This post follows a 75-residue minibinder as it is edited against a DUF469 family protein from an Acidobacteriota bacterium; the sequence used may be a single domain of it. Every structure and every outcome here comes from computation, not from a binding experiment, so whether any of these designs really binds is unknown.

Target sequence: MGMVKSKLKRRLRKKFHLGEFQEFGFDVSVNFKKGNGEIQFDKFWNAFIGEIEKNGLVCGGGGDYNGWQVFVTSERKFASPTSSDKERIRIWLESCFEVENCKVGEFLDAWNDPKWNY
Starting design: EEILAYPGIFALKGREIVKRAAERILKRVEKIAEKNIDYTPTIDSGGKTYTLDEARELLLSSEKPVIFNIVFEKQ

In silico complex, binder last:
Amino acid sequence: MGMVKSKLKRRLRKKFHLGEFQEFGFDVSVNFKKGNGEIQFDKFWNAFIGEIEKNGLVCGGGGDYNGWQVFVTSERKFASPTSSDKERIRIWLESCFEVENCKVGEFLDAWNDPKWNY
Amino acid sequence: EEILAYPGIFALKGREIVKRAAERILKRVEKIAEKNIDYTPTIDSGGKTYTLDEARELLLSSEKPVIFNIVFEKQ
Repeated sequence: MGMVKSKLKRRLRKKFHLGEFQEFGFDVSVNFKKGNGEIQFDKFWNAFIGEIEKNGLVCGGGGDYNGWQVFVTSERKFASPTSSDKERIRIWLESCFEVENCKVGEFLDAWNDPKWNY
Repeated sequence: EEILAYPGIFALKGREIVKRAAERILKRVEKIAEKNIDYTPTIDSGGKTYTLDEARELLLSSEKPVIFNIVFEKQ
């Protein structure tokens, strides 16, 4: 009796990334120091992607020479970054010569947060 | 002559959700192109030039990381 309802409900939870299938991520905003050029920016970007991948994470987003916005989440399905992952990325960014300041956001639902609708 | 640029662009490792975040940047590029008719976007990836629509399709369909350089050049 409950098995059939559980399969449909679980299947829908999995399809829509709800409950135990939620995935969380966090935004990262970066303001760059004045005077960085294309070559400096390319080196920074490649290093950032390397650091993200080293930690089992993925990211997407973009920016310009003034600033950056990216969203970071786990590379594995149905997994989320930990608070330690977030702190590690924040510290890495704060250590970068190119970065004037950065903001690391709170965890938010990577699939269902209202921000994805605007 | 000034060039508006989007030099750091993304770069997804197989996750649809981060592709949605990167697509928001392409939508912003599209809006910039609409407001600045004297400027033309040049979208490069891997030595090939793309239109905005082609770049969006590649970003959303790719199984591998995609990196675009997007530069607005004045006519």

The starting design lays its first strand and first helix against the target. In the loop before the strand, Ala5 rests on the target's Tyr65, Tyr6 on Gly63, and Pro7 on Phe41, Asp64 and Tyr65. In the strand, Gly8 makes a backbone hydrogen bond to Trp68, while Phe10 sits among Cys59, Gly60, Trp68 and Val70. Arg15, in the loop that follows, forms a salt bridge with Glu23. The helix then covers a second patch: Ile17 on Ala110, Trp111 and Trp116, Val18 on Val58 and Cys59, and Arg20 on Trp116. Arg24 also leans on Trp116, though with the like charge of Lys115 nearby.

Each candidate below changes the template, meaning the best design so far. A replacement is kept only if the candidate is predicted to beat that template.

## Candidate 1: lysine in place of Tyr6

What happens when the aromatic ring at loop position 6, which rests on the target's Gly63, gives way to a long, positively charged side chain?

Prediction: the replacement is expected to reduce affinity, and the template stays as it was. The model gives no dependable placement for Lys6, so the contacts offer no explanation.

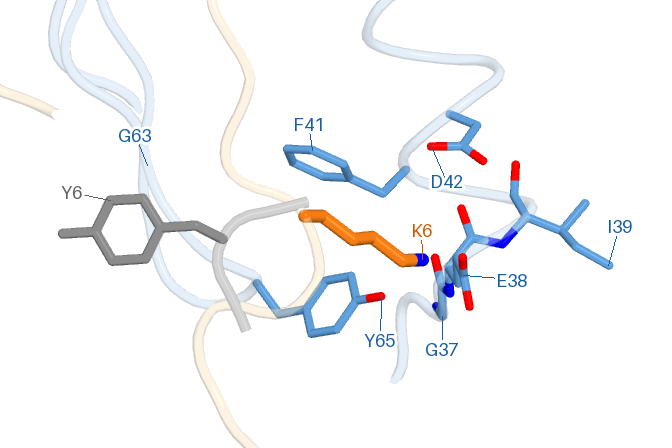
Lysine in place of Tyr6, laid onto the earlier design's pose, with the old side chain in gray, the new one in orange and target residues including Glu38, Asp42, Gly63 and Tyr65 in blue. Dashes in these pictures mark polar contacts in a single prediction; the text counts only contacts that most of the models share.

## Candidate 2: lysine in place of Gly8

Gly8 sits in the first strand and has no side chain; its one listed contact is a backbone hydrogen bond to the target's Trp68. What could a lysine do here?

Prediction: this one is expected to enhance affinity by a large margin. Lys8 forms a salt bridge with Asp42, packs against Trp45 and Trp68, and pairs backbone to backbone with Gly63. Further along the binder, Phe10 and Leu12 gain backbone pairing with Gly61 and Cys59, and Leu12 reaches Ile49. A likely reason is that lysine brings a positive charge to an acidic residue where glycine had nothing to offer. The template now carries Lys8.

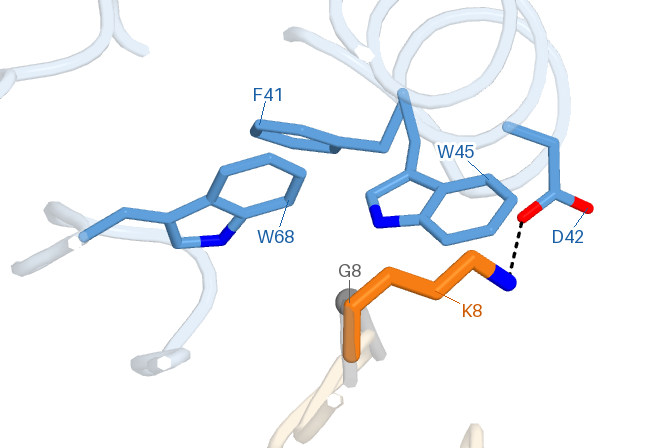
Lysine in place of Gly8, shown with the target's Phe41, Asp42, Trp45 and Trp68.

## Candidate 3: serine in place of Lys8

Does position 8 need the whole lysine, with its salt bridge to Asp42 and its packing on Trp45 and Trp68, or will a small polar side chain do?

Prediction: serine is strongly damaging in the model, so Lys8 stays. Ser8 makes only marginal contact with Gly63, and Phe10 loses its packing on Gly60. Serine is probably too short, and has no charge, to replace what lysine does beside Asp42 and the two tryptophans.

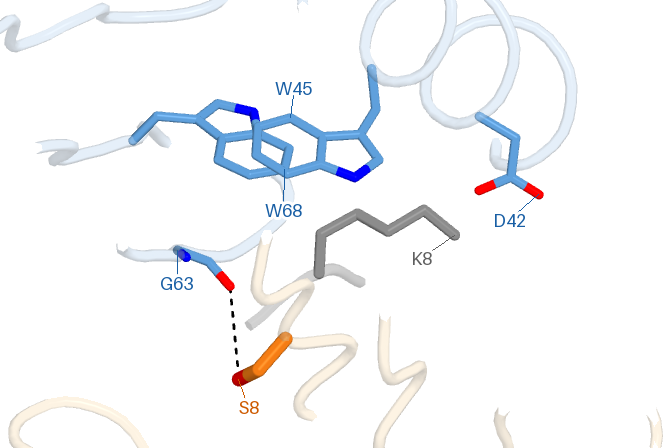
Serine in place of Lys8, shown with the target's Asp42, Trp45, Gly63 and Trp68.

## Candidate 4: phenylalanine in place of Arg15

Arg15 lies in the loop just before the helix. It forms a salt bridge with the target's Glu23, packs on Val58, and its side chain hydrogen-bonds to the backbone of Ser74. Could a large aromatic residue hold this spot instead?

Prediction: a large loss of affinity is expected, and the template is unchanged. Phe15 has no placement the model is sure of, so no new contacts can be read. One plausible factor is that phenylalanine has no charge with which to answer Glu23.

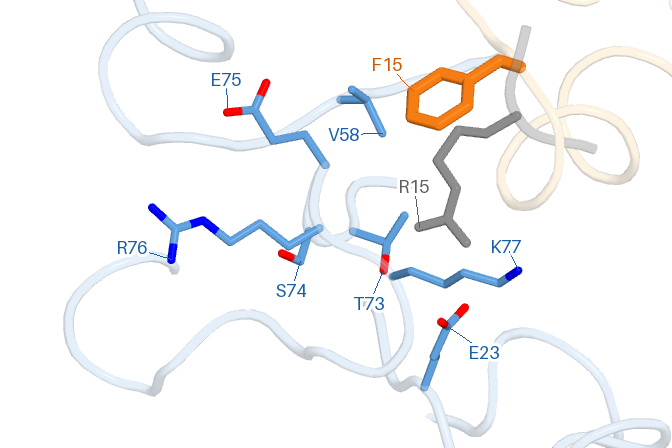
Phenylalanine in place of Arg15, shown with target residues including Glu23, Val58, Ser74, Glu75 and Lys77.

## Candidate 5: proline in place of Ile17

Ile17 is near the start of the helix, against the target's Thr73, Ala110 and Trp111. How does the interface respond to a proline there?

Prediction: the change is highly advantageous. Pro17 keeps Ala110 and Trp111 and exchanges Thr73 for Phe71. Phe10 adds packing on Gly62 and Val70, and the side chain of Arg24 gains a hydrogen bond to the backbone of Tyr118. These are modest shifts, and they don't fully account for so large a predicted gain. Pro17 joins Lys8 in the template.

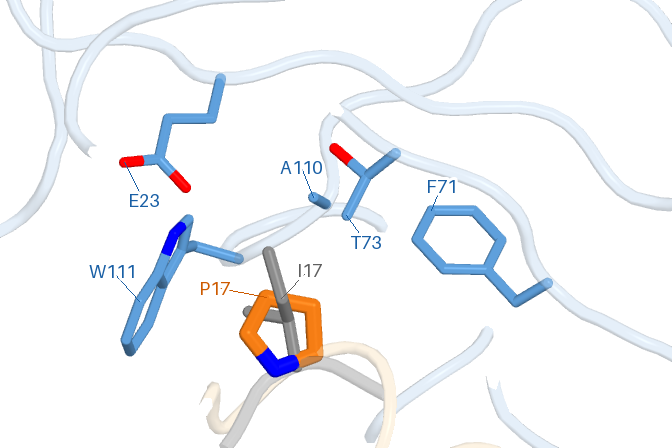
Proline in place of Ile17, shown with the target's Glu23, Phe71, Thr73, Ala110 and Trp111.

## Candidate 6: tyrosine in place of Arg20

Arg20 is a helix residue lying against the target's Trp116. Would an aromatic partner suit that tryptophan as well?

Prediction: tyrosine is expected to reduce affinity greatly, and Arg20 is retained. Tyr20 settles on nothing in the target, and nearby Arg24 loses its side-chain hydrogen bonds to the backbone of Lys115 and Tyr118. Arg15 does pick up packing on Glu75. The loss of a positive charge may be part of the reason.

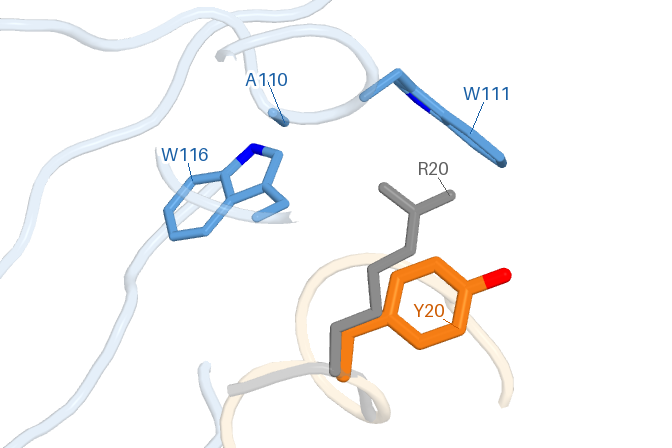
Tyrosine in place of Arg20, shown with the target's Ala110, Trp111 and Trp116.

## Candidate 7: methionine in place of Tyr6

Back at loop position 6, Tyr6 now touches the target's Gly63 and Asp64. Can a flexible, greasy side chain take over?

Prediction: methionine is severely damaging here, and the template keeps Tyr6. Met6 moves to Tyr65, while neighbors lose ground: Pro7 leaves Tyr65, Lys8 leaves Trp68 and Phe10 leaves Ile49. Those scattered losses fit the result, but they don't show why methionine would cause them.

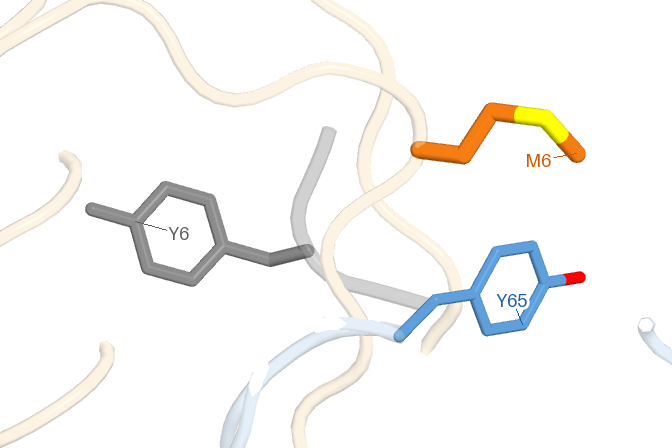
Methionine in place of Tyr6, with the old binder laid onto the new pose and the target's Tyr65 drawn.

## Candidate 8: histidine in place of Tyr6, with phenylalanine in place of Leu12

Two loop residues change together. Tyr6 touches Gly63 and Asp64; Leu12 packs on Ile49 and Cys59 and pairs with Cys59 through the backbone. Does the pair of aromatic rings help?

Prediction: affinity is expected to fall sharply, so neither replacement is kept. His6 rests on Tyr65, while Phe12 holds on to Ile49 and the backbone pairing. Ala5, Pro7 and Lys8 lose contacts with Tyr65, Asp64 and Trp68 respectively, despite small gains by Arg15 and Ala21. This candidate alone can't say which replacement is responsible.

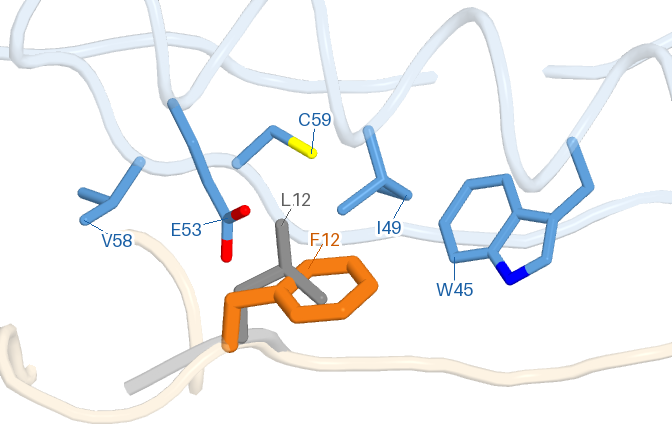
Phenylalanine in place of Leu12, shown with the target's Trp45, Ile49, Glu53, Val58 and Cys59.

## Candidate 9: lysine in place of Leu12, with glutamate in place of Arg24

Leu12 packs on Ile49 and Cys59. Arg24, in the helix, packs on Trp116 and hydrogen-bonds through its side chain to the backbone of Lys115 and Tyr118, with Lys115's like charge close by. What if both residues change their charge?

Prediction: the pair is very damaging, and the template stands. Lys12 does find a salt bridge with Glu53, but it gives up the greasy contacts and the backbone pairing with Cys59. Glu24 only grazes Trp116. Trading a greasy residue for a charged one may hurt beside Ile49, though the two effects can't be separated.

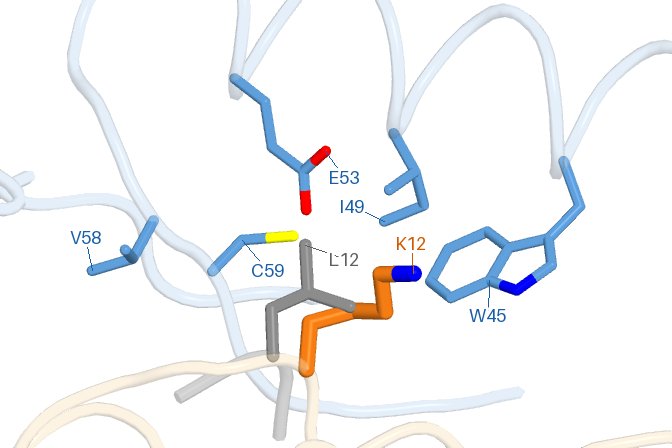
Lysine in place of Leu12, shown with the target's Trp45, Ile49, Glu53, Val58 and Cys59.

## Candidate 10: proline in place of Arg20, with lysine in place of Arg28

Arg20 packs on Trp116, and Arg28, further along the helix, hydrogen-bonds to Gln69. Can the first become proline while the second keeps its charge?

Prediction: a steep drop in affinity is expected, and both arginines remain. Lys28 preserves the bond to Gln69, and Pro20 still touches Trp116. Arg24, however, loses its bonds to the backbone of Lys115 and Tyr118, and Lys8 loses Trp68. Proline's lack of charge may matter, but the paired edits leave the cause open.

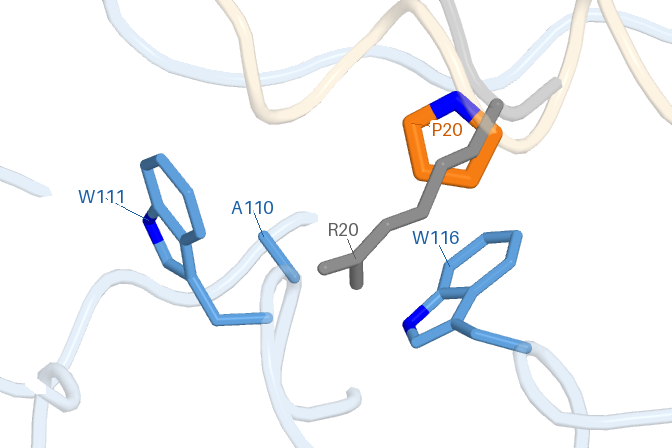
Proline in place of Arg20, shown with the target's Ala110, Trp111 and Trp116.

## Candidate 11: lysine in place of Tyr6, with serine in place of Pro65

Lysine returns to position 6, where Tyr6 touches Gly63 and Asp64. This time it comes with a change at Pro65, a loop residue with no steady contact to the target. Is the outcome any different on this template?

Prediction: the pair is advantageous, by a clear margin. Lys6 forms a salt bridge with Glu38 and packs on Tyr65, and Ala5 gains a backbone hydrogen bond to Asp64. In exchange, Lys8 gives up its salt bridge with Asp42, and Pro7 leaves Asp64 and Tyr65. Ser65 touches nothing, as before. Opposite charges meeting at Glu38 may help, although neither replacement has been isolated on this template. Both Lys6 and Ser65 are carried forward.

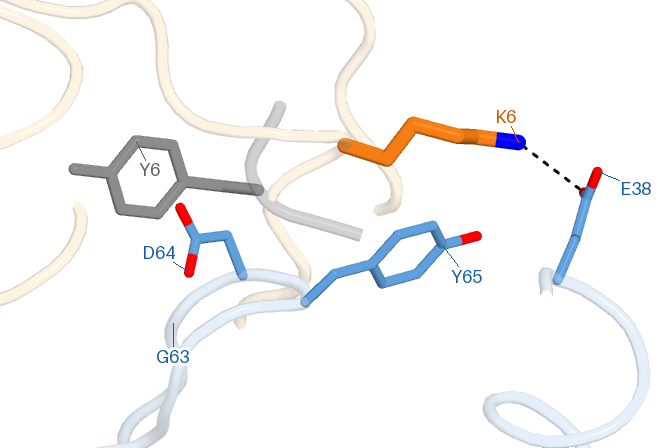
Lysine in place of Tyr6, shown with the target's Glu38, Gly63, Asp64 and Tyr65.

## Candidate 12: lysine in place of Arg20

Arg20 packs on Trp116, and its side chain hydrogen-bonds to the backbone of Ala110. Is a different positively charged residue good enough?

Prediction: lysine is tolerated, with affinity about level, so the template keeps Arg20. Lys20 stays on Trp116 but loses the bond to Ala110. Keeping the positive charge and a long side chain probably explains why so little changes.

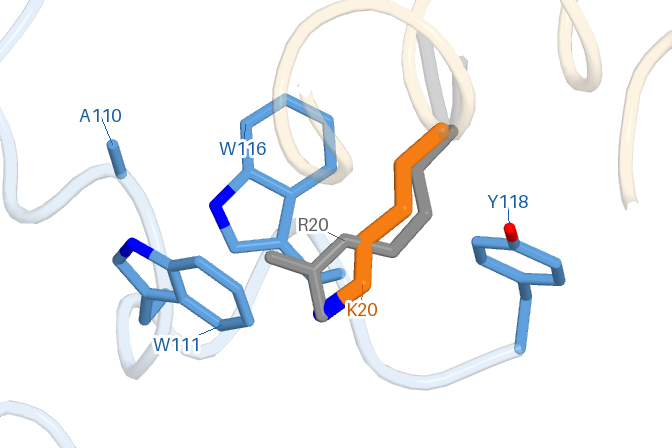
Lysine in place of Arg20, shown with the target's Ala110, Trp111, Trp116 and Tyr118.

## Candidate 13: glutamate in place of Lys13

Lys13, in the loop before the helix, packs on Val58 and forms a salt bridge with Glu75. What does reversing its charge cost?

Prediction: next to nothing; the swap is tolerated, and Lys13 stays by default. Glu13 still packs on Val58, but it loses the salt bridge and sits near the like charge of Glu53. The salt bridge with Glu75 therefore seems to contribute little overall.

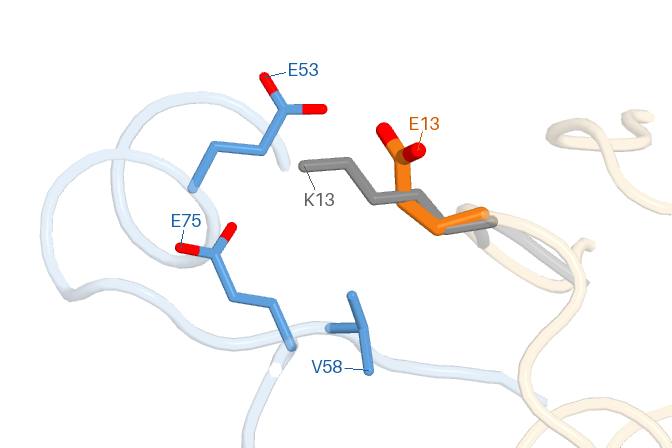
Glutamate in place of Lys13, shown with the target's Glu53, Val58 and Glu75.

## Candidate 14: phenylalanine in place of Lys13, with asparagine in place of Arg15

Lys13 holds Val58 and Glu75. Arg15 bonds with Glu23, packs on Val58, Glu75 and Lys77, and hydrogen-bonds through its side chain to the backbone of Ser74. Can the loop do without both positive charges?

Prediction: this is heavily damaging, and neither replacement is adopted. Phe13 finds no steady partner. Asn15 keeps the bond to Ser74's backbone and adds one to Thr73, but the salt bridge and the packing are gone. Asparagine is shorter and uncharged, which may explain part of the loss; Phe13's share is unknown.

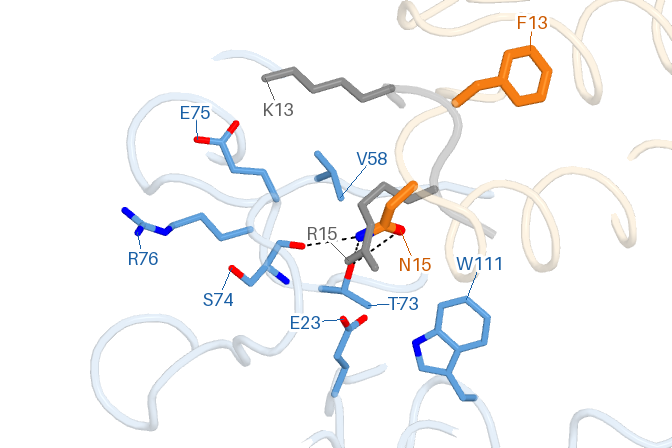
Asparagine in place of Arg15 and phenylalanine in place of Lys13, shown with target residues including Glu23, Val58, Thr73, Ser74 and Glu75.

## Candidate 15: tyrosine in place of Pro17

Pro17 packs on Ala110 and Trp111. Would a bigger aromatic side chain make more of this patch?

Prediction: tyrosine is expected to reduce affinity, and Pro17 stays. Tyr17 touches Phe71 and Ala110 but loses Trp111, while Arg15 loses Lys77. The extra size evidently buys no extra contact in the model.

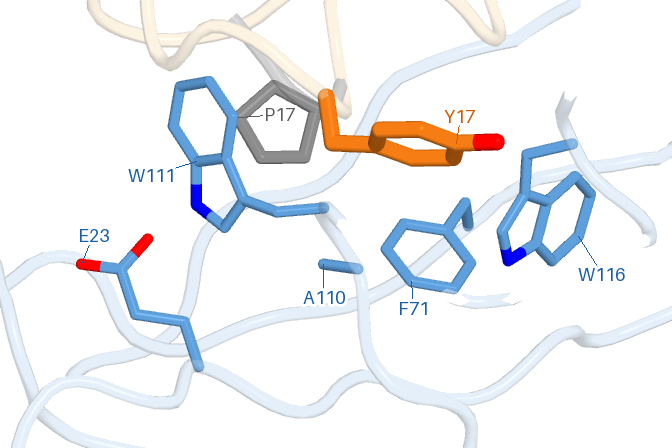
Tyrosine in place of Pro17, shown with the target's Glu23, Phe71, Ala110, Trp111 and Trp116.

## Candidate 16: phenylalanine in place of Leu12

Leu12 packs on Ile49, Val58 and Cys59 and pairs with Cys59 through the backbone. What does phenylalanine do here on its own?

Prediction: it is tolerated, leaving affinity essentially unchanged, and the template keeps Leu12. Phe12 retains every one of those contacts and adds Trp45. One greasy side chain appears to stand in for another.

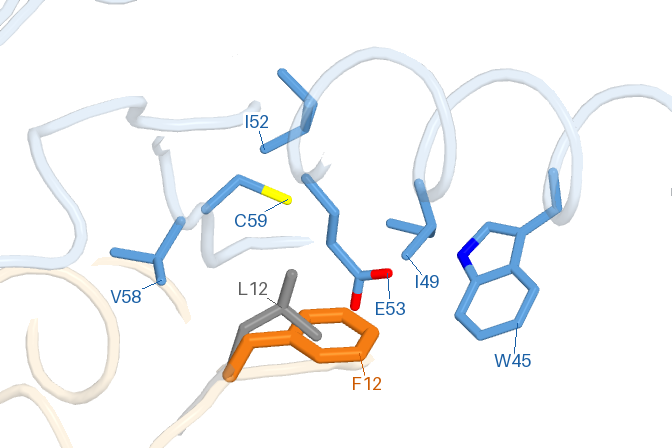
Phenylalanine in place of Leu12, shown with target residues including Trp45, Ile49, Glu53, Val58 and Cys59.

## Candidate 17: glutamine in place of Phe10

Phe10 is the strand residue with the most neighbors: Trp45, Ile49, Cys59, Gly60, Gly61, Gly62, Trp68 and Val70, plus backbone pairing with Gly61. Can a polar side chain sit there?

Prediction: glutamine is damaging, and Phe10 remains. The binder shifts its pose, Gln10 ends up without a steady contact, and Leu4, Ala5 and Lys6 lose theirs with Asp64 and Tyr65. A polar side chain is likely a poor match for such a greasy pocket.

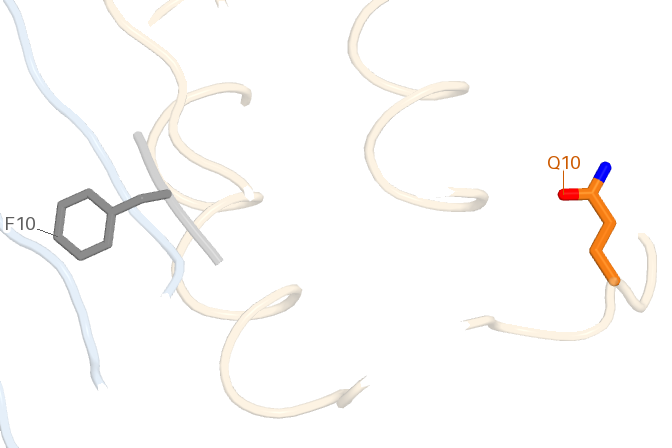
Glutamine in place of Phe10, with the old binder laid onto the new pose and no target residue close enough to be drawn.

## The final design

The best design overall is the template from candidate 11. It differs from the start by Lys6, Lys8, Pro17 and Ser65, and its affinity is predicted to be far better than the starting design's.

Final design: EEILAKPKIFALKGREPVKRAAERILKRVEKIAEKNIDYTPTIDSGGKTYTLDEARELLLSSEKSVIFNIVFEKQ

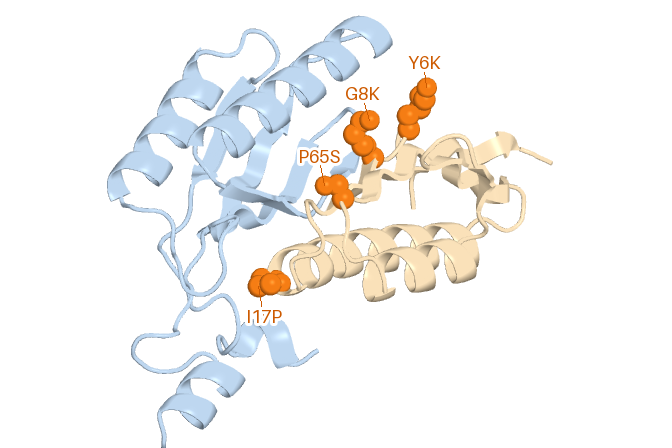
The whole final complex, with the target in pale blue, the binder in pale orange and the side chains that differ from the start as orange spheres.

## What this target wants from a binder

The predictions favor a greasy center with positive charge around it. Phe10 is the core, set among Trp45, Ile49, Trp68, Val70 and the glycines, and a polar residue there is expected to cost affinity. Position 12 accepts leucine or phenylalanine; lysine fails there, though only in a paired test.

Position 8 favors lysine over glycine or serine. Its packing on Trp45 persists in the final design even though the salt bridge with Asp42 does not. Position 15 favors arginine, which meets Glu23; phenylalanine does badly, as does asparagine in a pair. Position 20 favors a long, positive side chain by Trp116, arginine or lysine, over tyrosine and probably proline.

Position 17 favors proline over isoleucine or tyrosine, for reasons the contacts leave partly unexplained. Position 6 depends on context: lysine is predicted to hurt in the starting design, yet to belong to a better one later, alongside Ser65. Position 13 is forgiving, since lysine and glutamate come out about even.

What to avoid, then, is a polar residue in the greasy center, the loss of positive charge at positions 15 and 20, and the assumption that a larger side chain or a new salt bridge must help.